# Nanobody variants against ribosomal protein S18 acetylase RimI

Target, RimI from Butyrivibrio: MYYRLATIEDLTEICNMIEAAKQLMSEQGIEQWDDVYPVYEDFFEDIKKETMYVVLKDGQLAAIYVISEECDGEYLKCKWENKKPCIIHRFCVSPSFQNNGIGKAVLNHIEAQLTEAGYDSVRLDVFTQNPYALRLYEKNGYVKRGFADWRKGRFLLMEKKLDKSADSIFLTEANENYTDELQKFKEEVLQADKDNDDQFAGCMGLRDCSTAKEWIDTL

Starting nanobody (numbered sequentially along the chain): EVQLLESGGGEVQPGGSLRLSCAASGFTLSDYIMSWYRQAPGKQREWVSVINTKGITIYAESVKGRFTISRDNAKNTLYLQMSSLRAEDTAVYYCARTSPRGGHLSIDSWGQGTLVTVKP

Modelled complex:
Amino acid sequence: MYYRLATIEDLTEICNMIEAAKQLMSEQGIEQWDDVYPVYEDFFEDIKKETMYVVLKDGQLAAIYVISEECDGEYLKCKWENKKPCIIHRFCVSPSFQNNGIGKAVLNHIEAQLTEAGYDSVRLDVFTQNPYALRLYEKNGYVKRGFADWRKGRFLLMEKKLDKSADSIFLTEANENYTDELQKFKEEVLQADKDNDDQFAGCMGLRDCSTAKEWIDTL
Amino acid sequence: EVQLLESGGGEVQPGGSLRLSCAASGFTLSDYIMSWYRQAPGKQREWVSVINTKGITIYAESVKGRFTISRDNAKNTLYLQMSSLRAEDTAVYYCARTSPRGGHLSIDSWGQGTLVTVKP
């Protein structure tokens, strides 16, 4: 699978995928998303902020996600155990790629990506009426820290501590398009990186949400 | 300074109608997703309706078909037309400005509320 920042040229395909996902969720009785949110303008802003990623499998859009230090004010009410979080938003696997382990693979990639960026944890919210997303996060080590009651109902606010030893998983998933020689080089780099807990600094946005006070001020 | 000022609350018989207004100042109402919430005595505040920047509207199941959210951009005012009112609609109604921060519609500004009482 190939991971890159989304561009304006991706918007039509992203919107088409999200509309298909809304239809599938509605058929499953999961009324999490609707005609008010998310919409084209939300994705356009994510792209302008350089926070949205696309995931390509065999040249086809397989998933999207957003990573950002921005979060809803309800996050500030939780007692988090970790101090350098990044938040996953608008994570969606294409209906055409569901039941192929794509959700777990993308989640592992995001966690490795954020570990390399210097975050110590991932935070997210998950709709309590979405059993597929709940199972995904619970099986992958996410722990409930609180909840929020929003327009669509109750969401769990969850956290996972990031471990720098997970870098090998990220490189394996990101390198499916690489040659065998690049795979060997990757394995050598991963061994070196496991010994450097402070290697990744200067992640974009770290200073924007480094404290709960900063988030309060943006509310 | 962002301000949201609700009006139009009052007492009404079951089956009656009321129209709530929310006068917005300090921002252009049509640039934001706007919502109505309500809080019944002894209960948590709950969402009632939302209108997005393109005029698409959605309602809580408990009010669908009875309430209509709308706005007048020239007056910078949000409305909630309530009809077929029931005793369980008794609540303080709040106007709210919403933002898609963090991937959900969060509230960044609240009004002071207007009381609606449906007589038993």
């Amino acid at each position: 699978m190939y991971y890159r920042l989304a561009t304006i040229e991706d918007l039509t395909e992203i919107c088409n995928m999200i509309e298909a996902a809304k239809q599938l969720m509605s058929e499953q009785g999961i009324e999490q998303w609707d005609d008010v949110y998310p919409v084209y303008e939300d994705f356009f802003e994510d792209i302008k902020k350089e926070t949205m990623y696309v995931v390509l499998k065999d040249g086809q859009l397989a998933a999207i996600y957003v990573i950002s230090e921005e979060c809803d004010g309800e996050y500030l009410k939780c007692k988090w155990e970790n101090k350098k979080p990044c938040i996953i938003h608008r994570f969606c696997v294409s209906p055409s790629f569901q039941n192929n382990g794509i959700g777990k693979a993308v989640l592992n990639h995001i966690e490795a990506q954020l570990t390399e960026a210097g975050y110590d944890s991932v935070r997210l919210d998950v709709f309590t009426q979405n059993p597929y997303a709940l199972r995904l996060y619970e099986k992958n080590g996410y722990v409930k820290r609180g909840f929020a009651d929003w327009r669509k109902g109750r969401f769990l606010l969850m956290e996972k501590k990031l471990d720098k030893s997970a870098d090998s998983i990220f490189l394996t998933e990101a390198n499916e398009n690489y040659t065998d020689e690049l795979q060997k080089f990757k394995e050598e780099v991963l061994q070196a990186d496991k010994d450097n807990d402070d290697q990744f600094a200067g992640c974009m946005g770290l200073r924007d949400c480094s404290t709960a006070k900063e988030w309060i001020d943006t509310l | 300074e962002v301000q949201l000022l609700e009006s139009g609350g009052g007492e009404v018989q079951p089956g009656g109608s009321l129209r709530l207004s929310c006068a917005a100042s300090g921002f252009t109402l049509s640039d934001y997703i706007m919502s109505w919430y309500r809080q019944a005595p002894g209960k948590q505040r709950e969402w009632v309706s939302v209108i997005n920047t393109k005029g698409i509207t959605i309602y809580a199941e408990s009010v669908k078909g009875r309430f209509t959210i709308s706005r007048d951009n020239a007056k910078n005012t949000l409305y909630l037309q309530m009809s077929s009112l029931r005793a369980e609609d008794t609540a303080v109604y709040y106007c709210a400005r919403t933002s898609p921060r963090g991937g959900h519609l969060s509230i960044d500004s609240w009004g002071q509320g207007t009381l609606v009482t449906v007589k038993p």

All structures and binding effects were computed rather than measured, and experiments might show otherwise.

## Trial 1: H104W and S106T

H104W with S106T, compared with the starting design, was predicted to reduce affinity for the target. Both mutations enlarged CDR3 side chains. Neither design could be placed reliably on RimI, so contacts offered no explanation, and the starting design remained the incumbent.

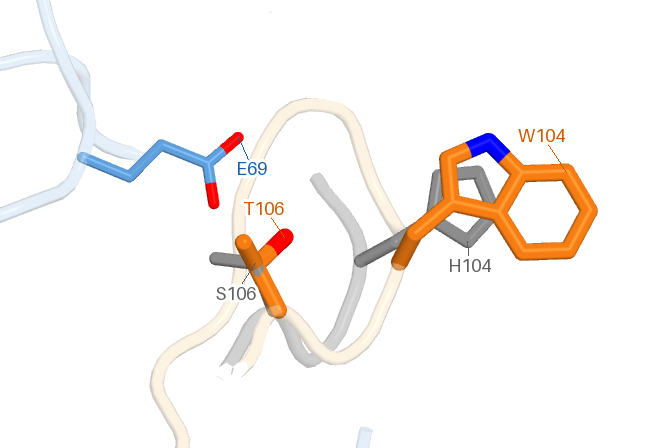
H104W and S106T near target E69, with the old binder laid onto the new pose (old side chains gray, new ones orange, target residues blue). Only one of the repeated predictions is pictured each time, with dashes for its possible hydrogen bonds; some don't hold up in repeat predictions, and the text doesn't count them.

## Trial 2: I58N

Once I58N was in the sequence, predicted affinity was much higher. The nanobody now adopted a defined pose, with N58 in CDR2 hydrogen-bonded to target D34. An amide can donate a hydrogen bond to a carboxylate, whereas isoleucine cannot, which probably contributed to the gain. I58N was carried forward.

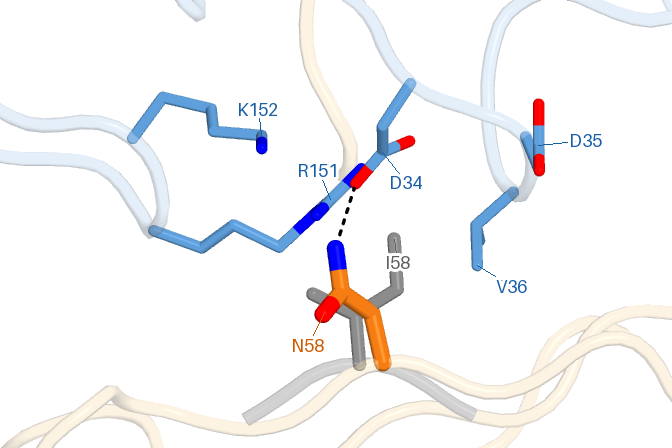
I58N with target D34, D35, V36, R151 and K152.

## Trial 3: K54R and N58W

K54R with N58W, set against the incumbent, left a large advantage in predicted binding to the incumbent. R54 kept the lysine's packing on target E41 and added a salt bridge. W58 exchanged the bond to target D34 for one to the D35 backbone and lay against D35 and V36, while binder N52 lost its bond to the V36 backbone. The bulky indole may have disturbed CDR2, although it was not tested alone.

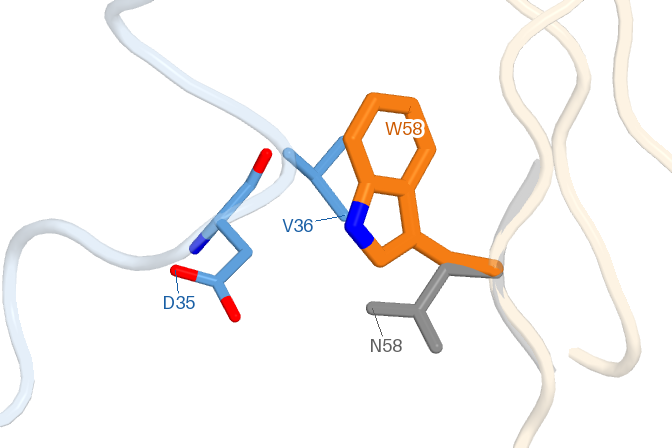
N58W with target D35 and V36, the old binder laid onto the new pose.

## Trial 4: K54E and H104Y

The predicted change in binding for K54E with H104Y was a large decrease. In the incumbent, K54 rested on target E41, and H104 hydrogen-bonded to target D125 while packing against D125, W150 and F155. The variant had no reliable pose. Repulsion from E41 or a poor fit of the larger tyrosine could each have been responsible.

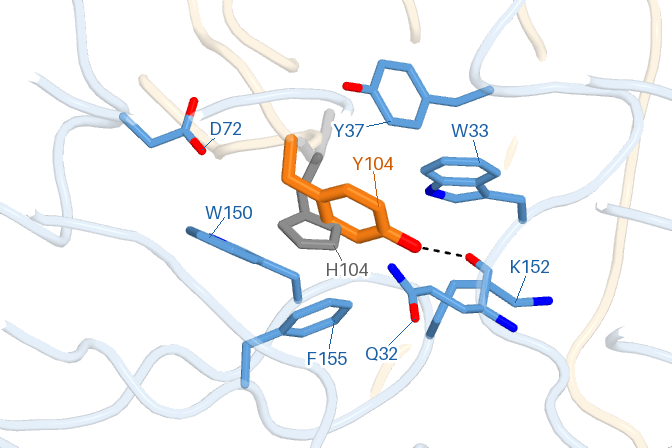
H104Y among target residues including Y37, D72, W150 and F155.

## Trial 5: R101N

R101N was predicted to reduce affinity relative to the incumbent. The CDR3 arginine had only grazed target E70, whereas asparagine packed against target C71 and hydrogen-bonded to its backbone. However, binder S106 lost its packing on target D72, suggesting that the local gain came at a cost further along the loop.

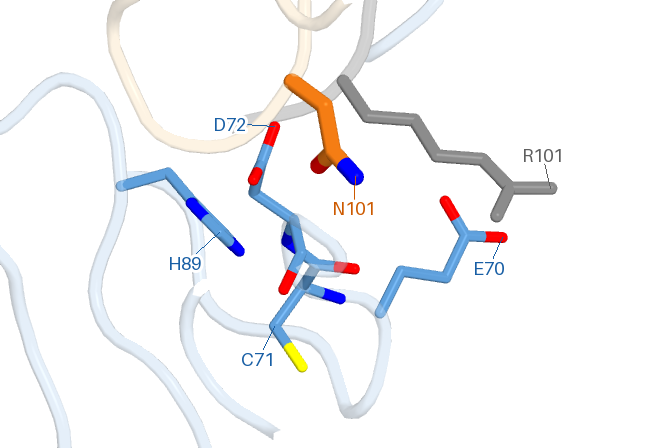
R101N with target E70, C71, D72 and H89.

## Trial 6: I56S and I107V

With I56S and I107V in the sequence, modelled affinity was higher. S56 in CDR2 lay against target D35 and V36, as isoleucine had, and CDR3 position 107 made no persistent target contact in either form. A small polar residue may suit the acidic surroundings of D35, but the contacts did not explain the gain or assign it to either mutation. Both were carried forward.

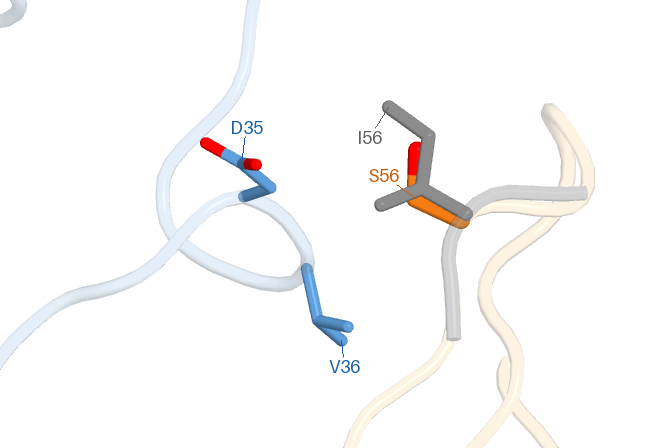
I56S with target D35 and V36.

## Trial 7: K54N and N58D

Between the K54N, N58D variant and the incumbent, predicted binding favored the incumbent. The shorter N54 only brushed target V39 and E41, where lysine had packed on E41. D58 formed a salt bridge with target R151 but placed a negative charge beside target D34, the former hydrogen-bond partner. Binder N52 also lost its packing on target V36. These costs plausibly outweighed the new salt bridge.

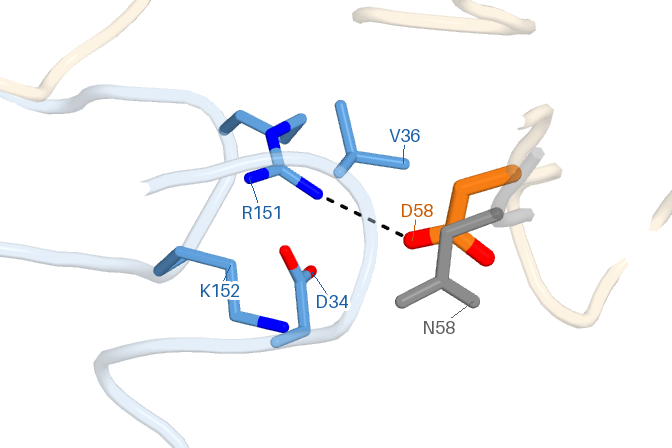
N58D with target D34, V36, R151 and K152.

## Trial 8: N52L and P100N

For N52L with P100N, the computed effect on binding was a large decrease. L52 in CDR2 still touched target V36 but lacked the amide that had bonded to its backbone. In CDR3, P100 had rested against target Y37 and D42, whereas N100 found no lasting partner. The pose shifted, and binder N58 lost its bond to target D34. Either mutation could have caused this wider disruption.

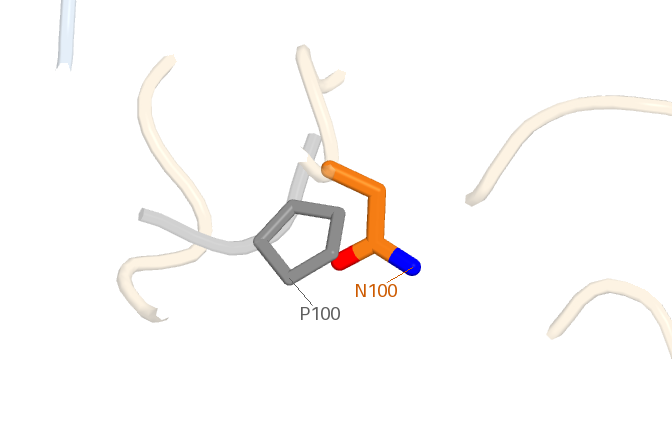
P100N, the old binder laid onto the new pose, with no target residue close enough to draw.

## Trial 9: G103L and H104F

G103L with H104F, compared with the incumbent, was expected to reduce affinity. Glycine had made only glancing contact with target Y37 and H89, and leucine likewise only skimmed its target neighbors. F104 packed on target Y37, leaving the W150 and F155 surface that histidine had covered. The pose shifted and binder V50 met target R151, which apparently did not compensate.

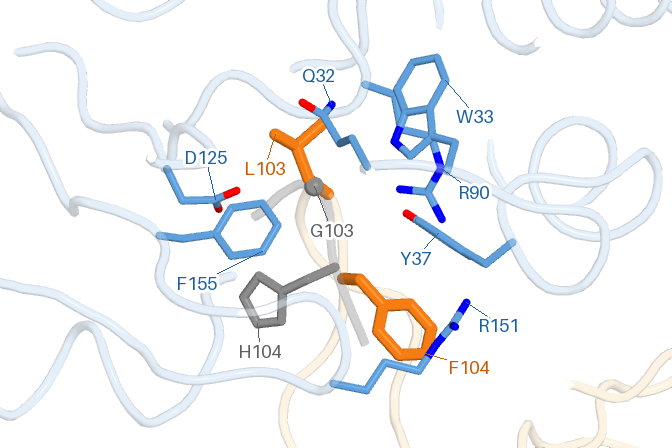
G103L and H104F near target Y37, R90, D125 and F155, the old binder laid onto the new pose.

## Trial 10: N58I and S106T

Once N58I and S106T were introduced, predicted affinity was much lower. The incumbent's N58 and S106 had hydrogen-bonded to target D34 and D72, respectively, and the variant could not be positioned with confidence. This agreed with the preference for asparagine in trial 2, although S106T may also have contributed.

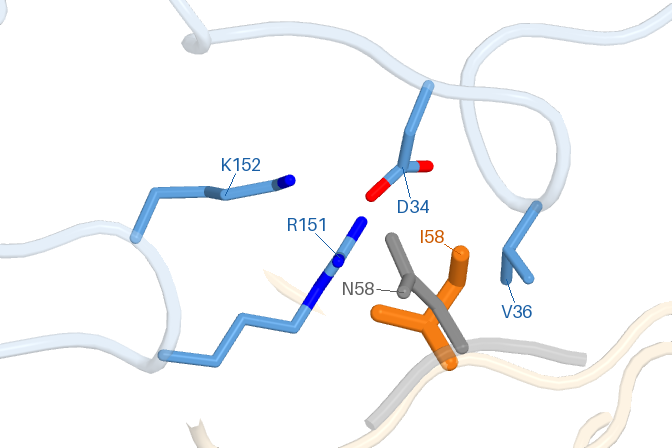
N58I with target D34, V36, R151 and K152.

## Trial 11: G103K and L105N

For G103K with L105N versus the incumbent, the advantage in modelled binding went to the incumbent. Unlike glycine, K103 engaged the target closely, packing on Y37, hydrogen-bonding to H89 and forming a salt bridge with D125. However, N105 gave up the leucine's packing on target Y37 and R151, the pose moved, and binder P100 left Y37. The new polar contacts may not have repaid the lost nonpolar packing.

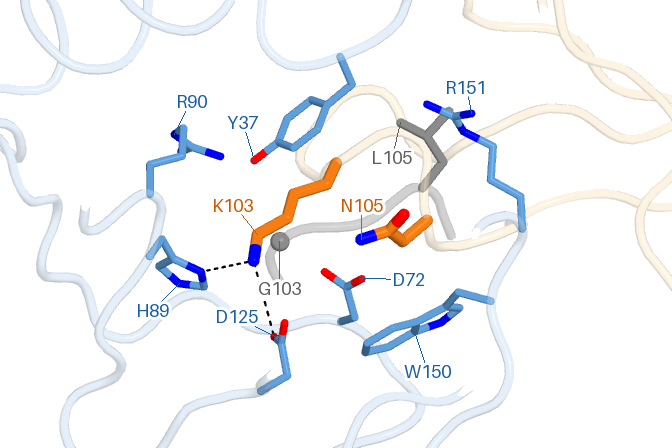
G103K and L105N near target Y37, H89, D125 and R151, the old binder laid onto the new pose.

## Trial 12: N58W and G102Y

The predicted binding change for N58W with G102Y was a large decrease. W58 again traded target D34 for D35 and V36. Y102 replaced the glycine's backbone bond to target H89 with one to Y37, and also bonded to target S68 and E70. In the shifted pose, binder N52 lost its hold on target V36, as did binder P100 on Y37. The large rings seemed to gain contacts by displacing existing ones.

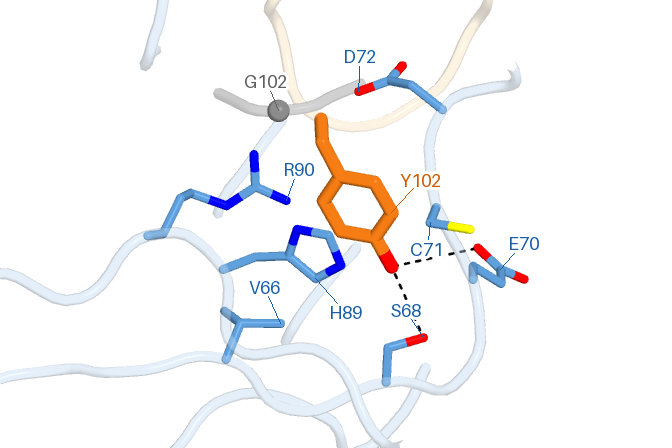
G102Y near target S68, E70, H89 and R90, the old binder laid onto the new pose.

## Trial 13: H104A and L105H

H104A with L105H, compared with the incumbent, was predicted to enhance affinity. The pose shifted and the positions largely exchanged roles: A104 took over target Y37 from L105, while H105 took over target W150 and F155 from H104. The backbones of binder G103, H105 and S106 now hydrogen-bonded to target D72, and binder V50 packed on target R151.

Binder P100 left Y37, and the S106 side chain lost its bond to D72. Backbone amides are good partners for a carboxylate, so the new arrangement around D72 may have more than offset these losses. Both mutations were carried forward.

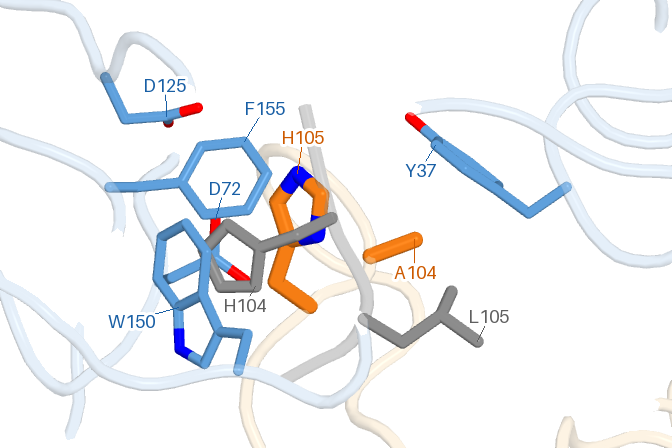
H104A and L105H with target Y37, D72, D125, W150 and F155, the old binder laid onto the new pose.

## Trial 14: H105L

With H105L in place, computed affinity was lower. Leucine returned to target Y37 and R151, abandoning the histidine's contacts with D72, W150 and F155. The pose moved, and the binder's G103 backbone bonded to target D125 instead of Y37 and D72. Because A104 was retained, this trial isolated a preference for histidine at 105, perhaps because its flat, polar ring suited an aromatic surface beside an acid.

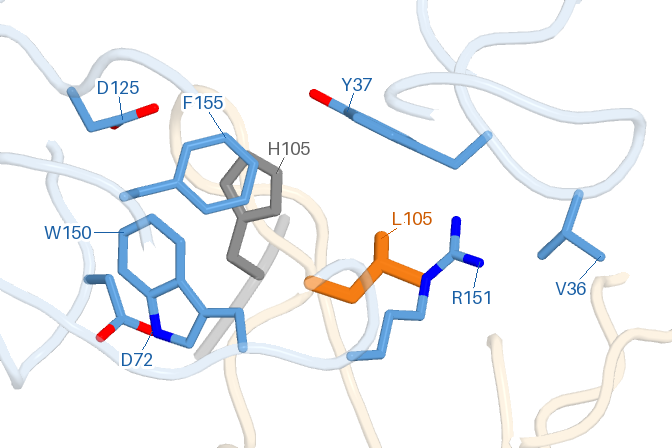
H105L near target Y37, D72, W150, R151 and F155.

## Trial 15: K54R and A104H

Weighing K54R with A104H against the incumbent gave the predicted binding advantage to the incumbent. R54 preserved the lysine's packing and salt bridge with target E41. H104 reclaimed target W150 and F155 and bonded to D72 and D125, while binder H105 lost packing on D72 and W150 and met target Y37, the alanine's former partner. Binder G103 lost its bond to Y37. The histidines may have competed for one site, although an effect of K54R was not excluded.

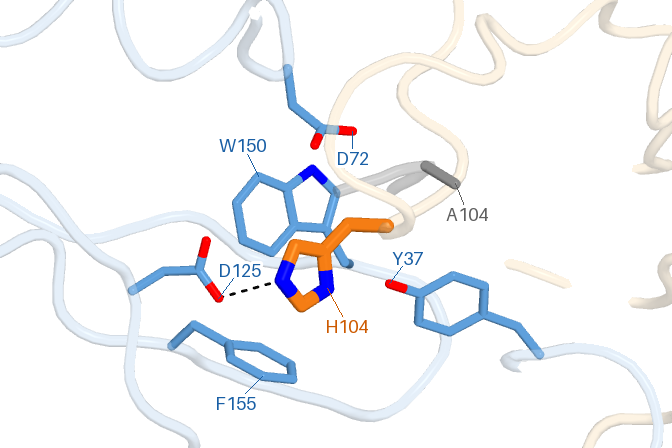
A104H with target Y37, D72, D125, W150 and F155.

## Trial 16: K54S and S106N

The modelled change in binding for K54S with S106N was a large decrease. S54 scarcely reached target E41 and could not form the salt bridge. N106 still packed on target D72 but lacked the serine's hydrogen bonds to D72, G73 and E74. Backbone bonds from binder G103 to target Y37 and from binder H105 to D72 also disappeared, so the penalty could have arisen in either loop.

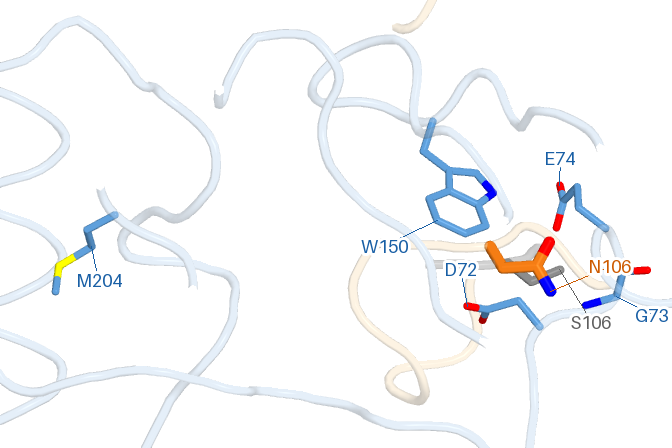
S106N near target D72, G73, E74 and W150.

## Trial 17: S106D

S106D was predicted to reduce affinity sharply relative to the incumbent. Aspartate kept the serine's contacts with target D72 and G73, but the hydrogen bond to target E74 gave way to a close approach of like charges. Binder G103 also lost its bond to target Y37. Repulsion in this acidic patch probably contributed.

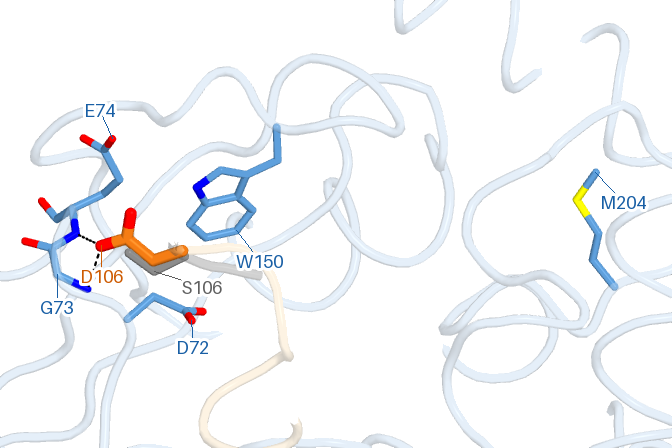
S106D near target D72, G73, E74 and W150.

## Trial 18: S106T

Once S106T alone was in the sequence, predicted affinity was much lower. Threonine retained the serine's contacts with target D72, G73 and E74, adding a side-chain bond to D72 and packing on E74. However, binder G103 lost its backbone bonds to target Y37 and D72. Since asparagine and aspartate had also accompanied loss of the Y37 bond, residues larger than serine may have distorted the loop.

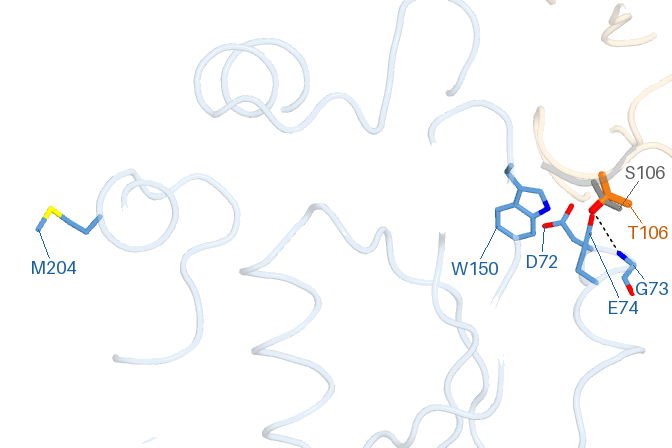
S106T near target D72, G73, E74 and W150.

## The best design and what the predictions favored

The best design came from trial 13. It carried I56S, I58N, H104A, L105H and I107V, had a confidently modelled interface, and was predicted to bind far better than the starting nanobody.

Final sequence: EVQLLESGGGEVQPGGSLRLSCAASGFTLSDYIMSWYRQAPGKQREWVSVINTKGSTNYAESVKGRFTISRDNAKNTLYLQMSSLRAEDTAVYYCARTSPRGGAHSVDSWGQGTLVTVKP

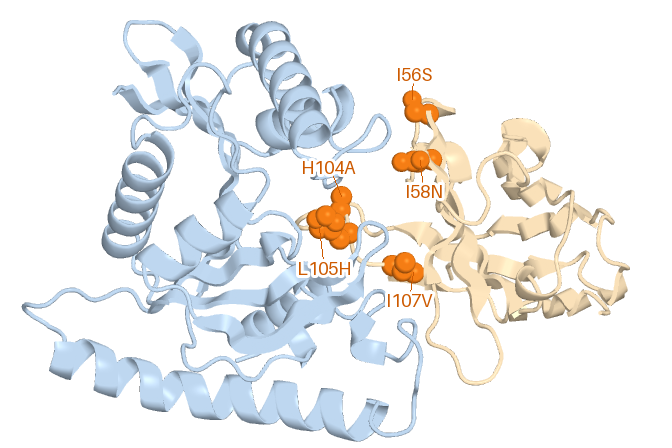
The final complex, with the target pale blue, the binder pale orange and side chains that differ from the start as orange spheres.

In CDR2, the predictions favored hydrogen-bond donors and positive charge facing a largely acidic surface. Asparagine at 58, bonded to target D34, had the clearest support. N52 on the target's V36 backbone, K54 beside target E41 and S56 against V36 were supported only by paired mutations. Nearby, binder V50 and framework W47 packed on target R151 but were never varied.

In CDR3, the predictions favored small residues around one histidine. G102 and G103 offered their backbones to target R90, Y37 and D72, A104 rested on Y37, and H105 covered target D72, W150 and F155. Serine was strongly preferred at 106, against target D72, G73 and E74, and arginine was preferred to asparagine at 101, beside target E70.

The predictions disfavored isoleucine at 58, leucine at 105 alongside A104, and aspartate or threonine at 106. Variants with acidic residues at 54 or 58, tryptophan at 58, or large side chains replacing the CDR3 glycines also fared worse, although each carried a second mutation. Added side-chain contacts generally did not improve predicted binding when they came at the expense of existing hydrogen bonds involving either backbone.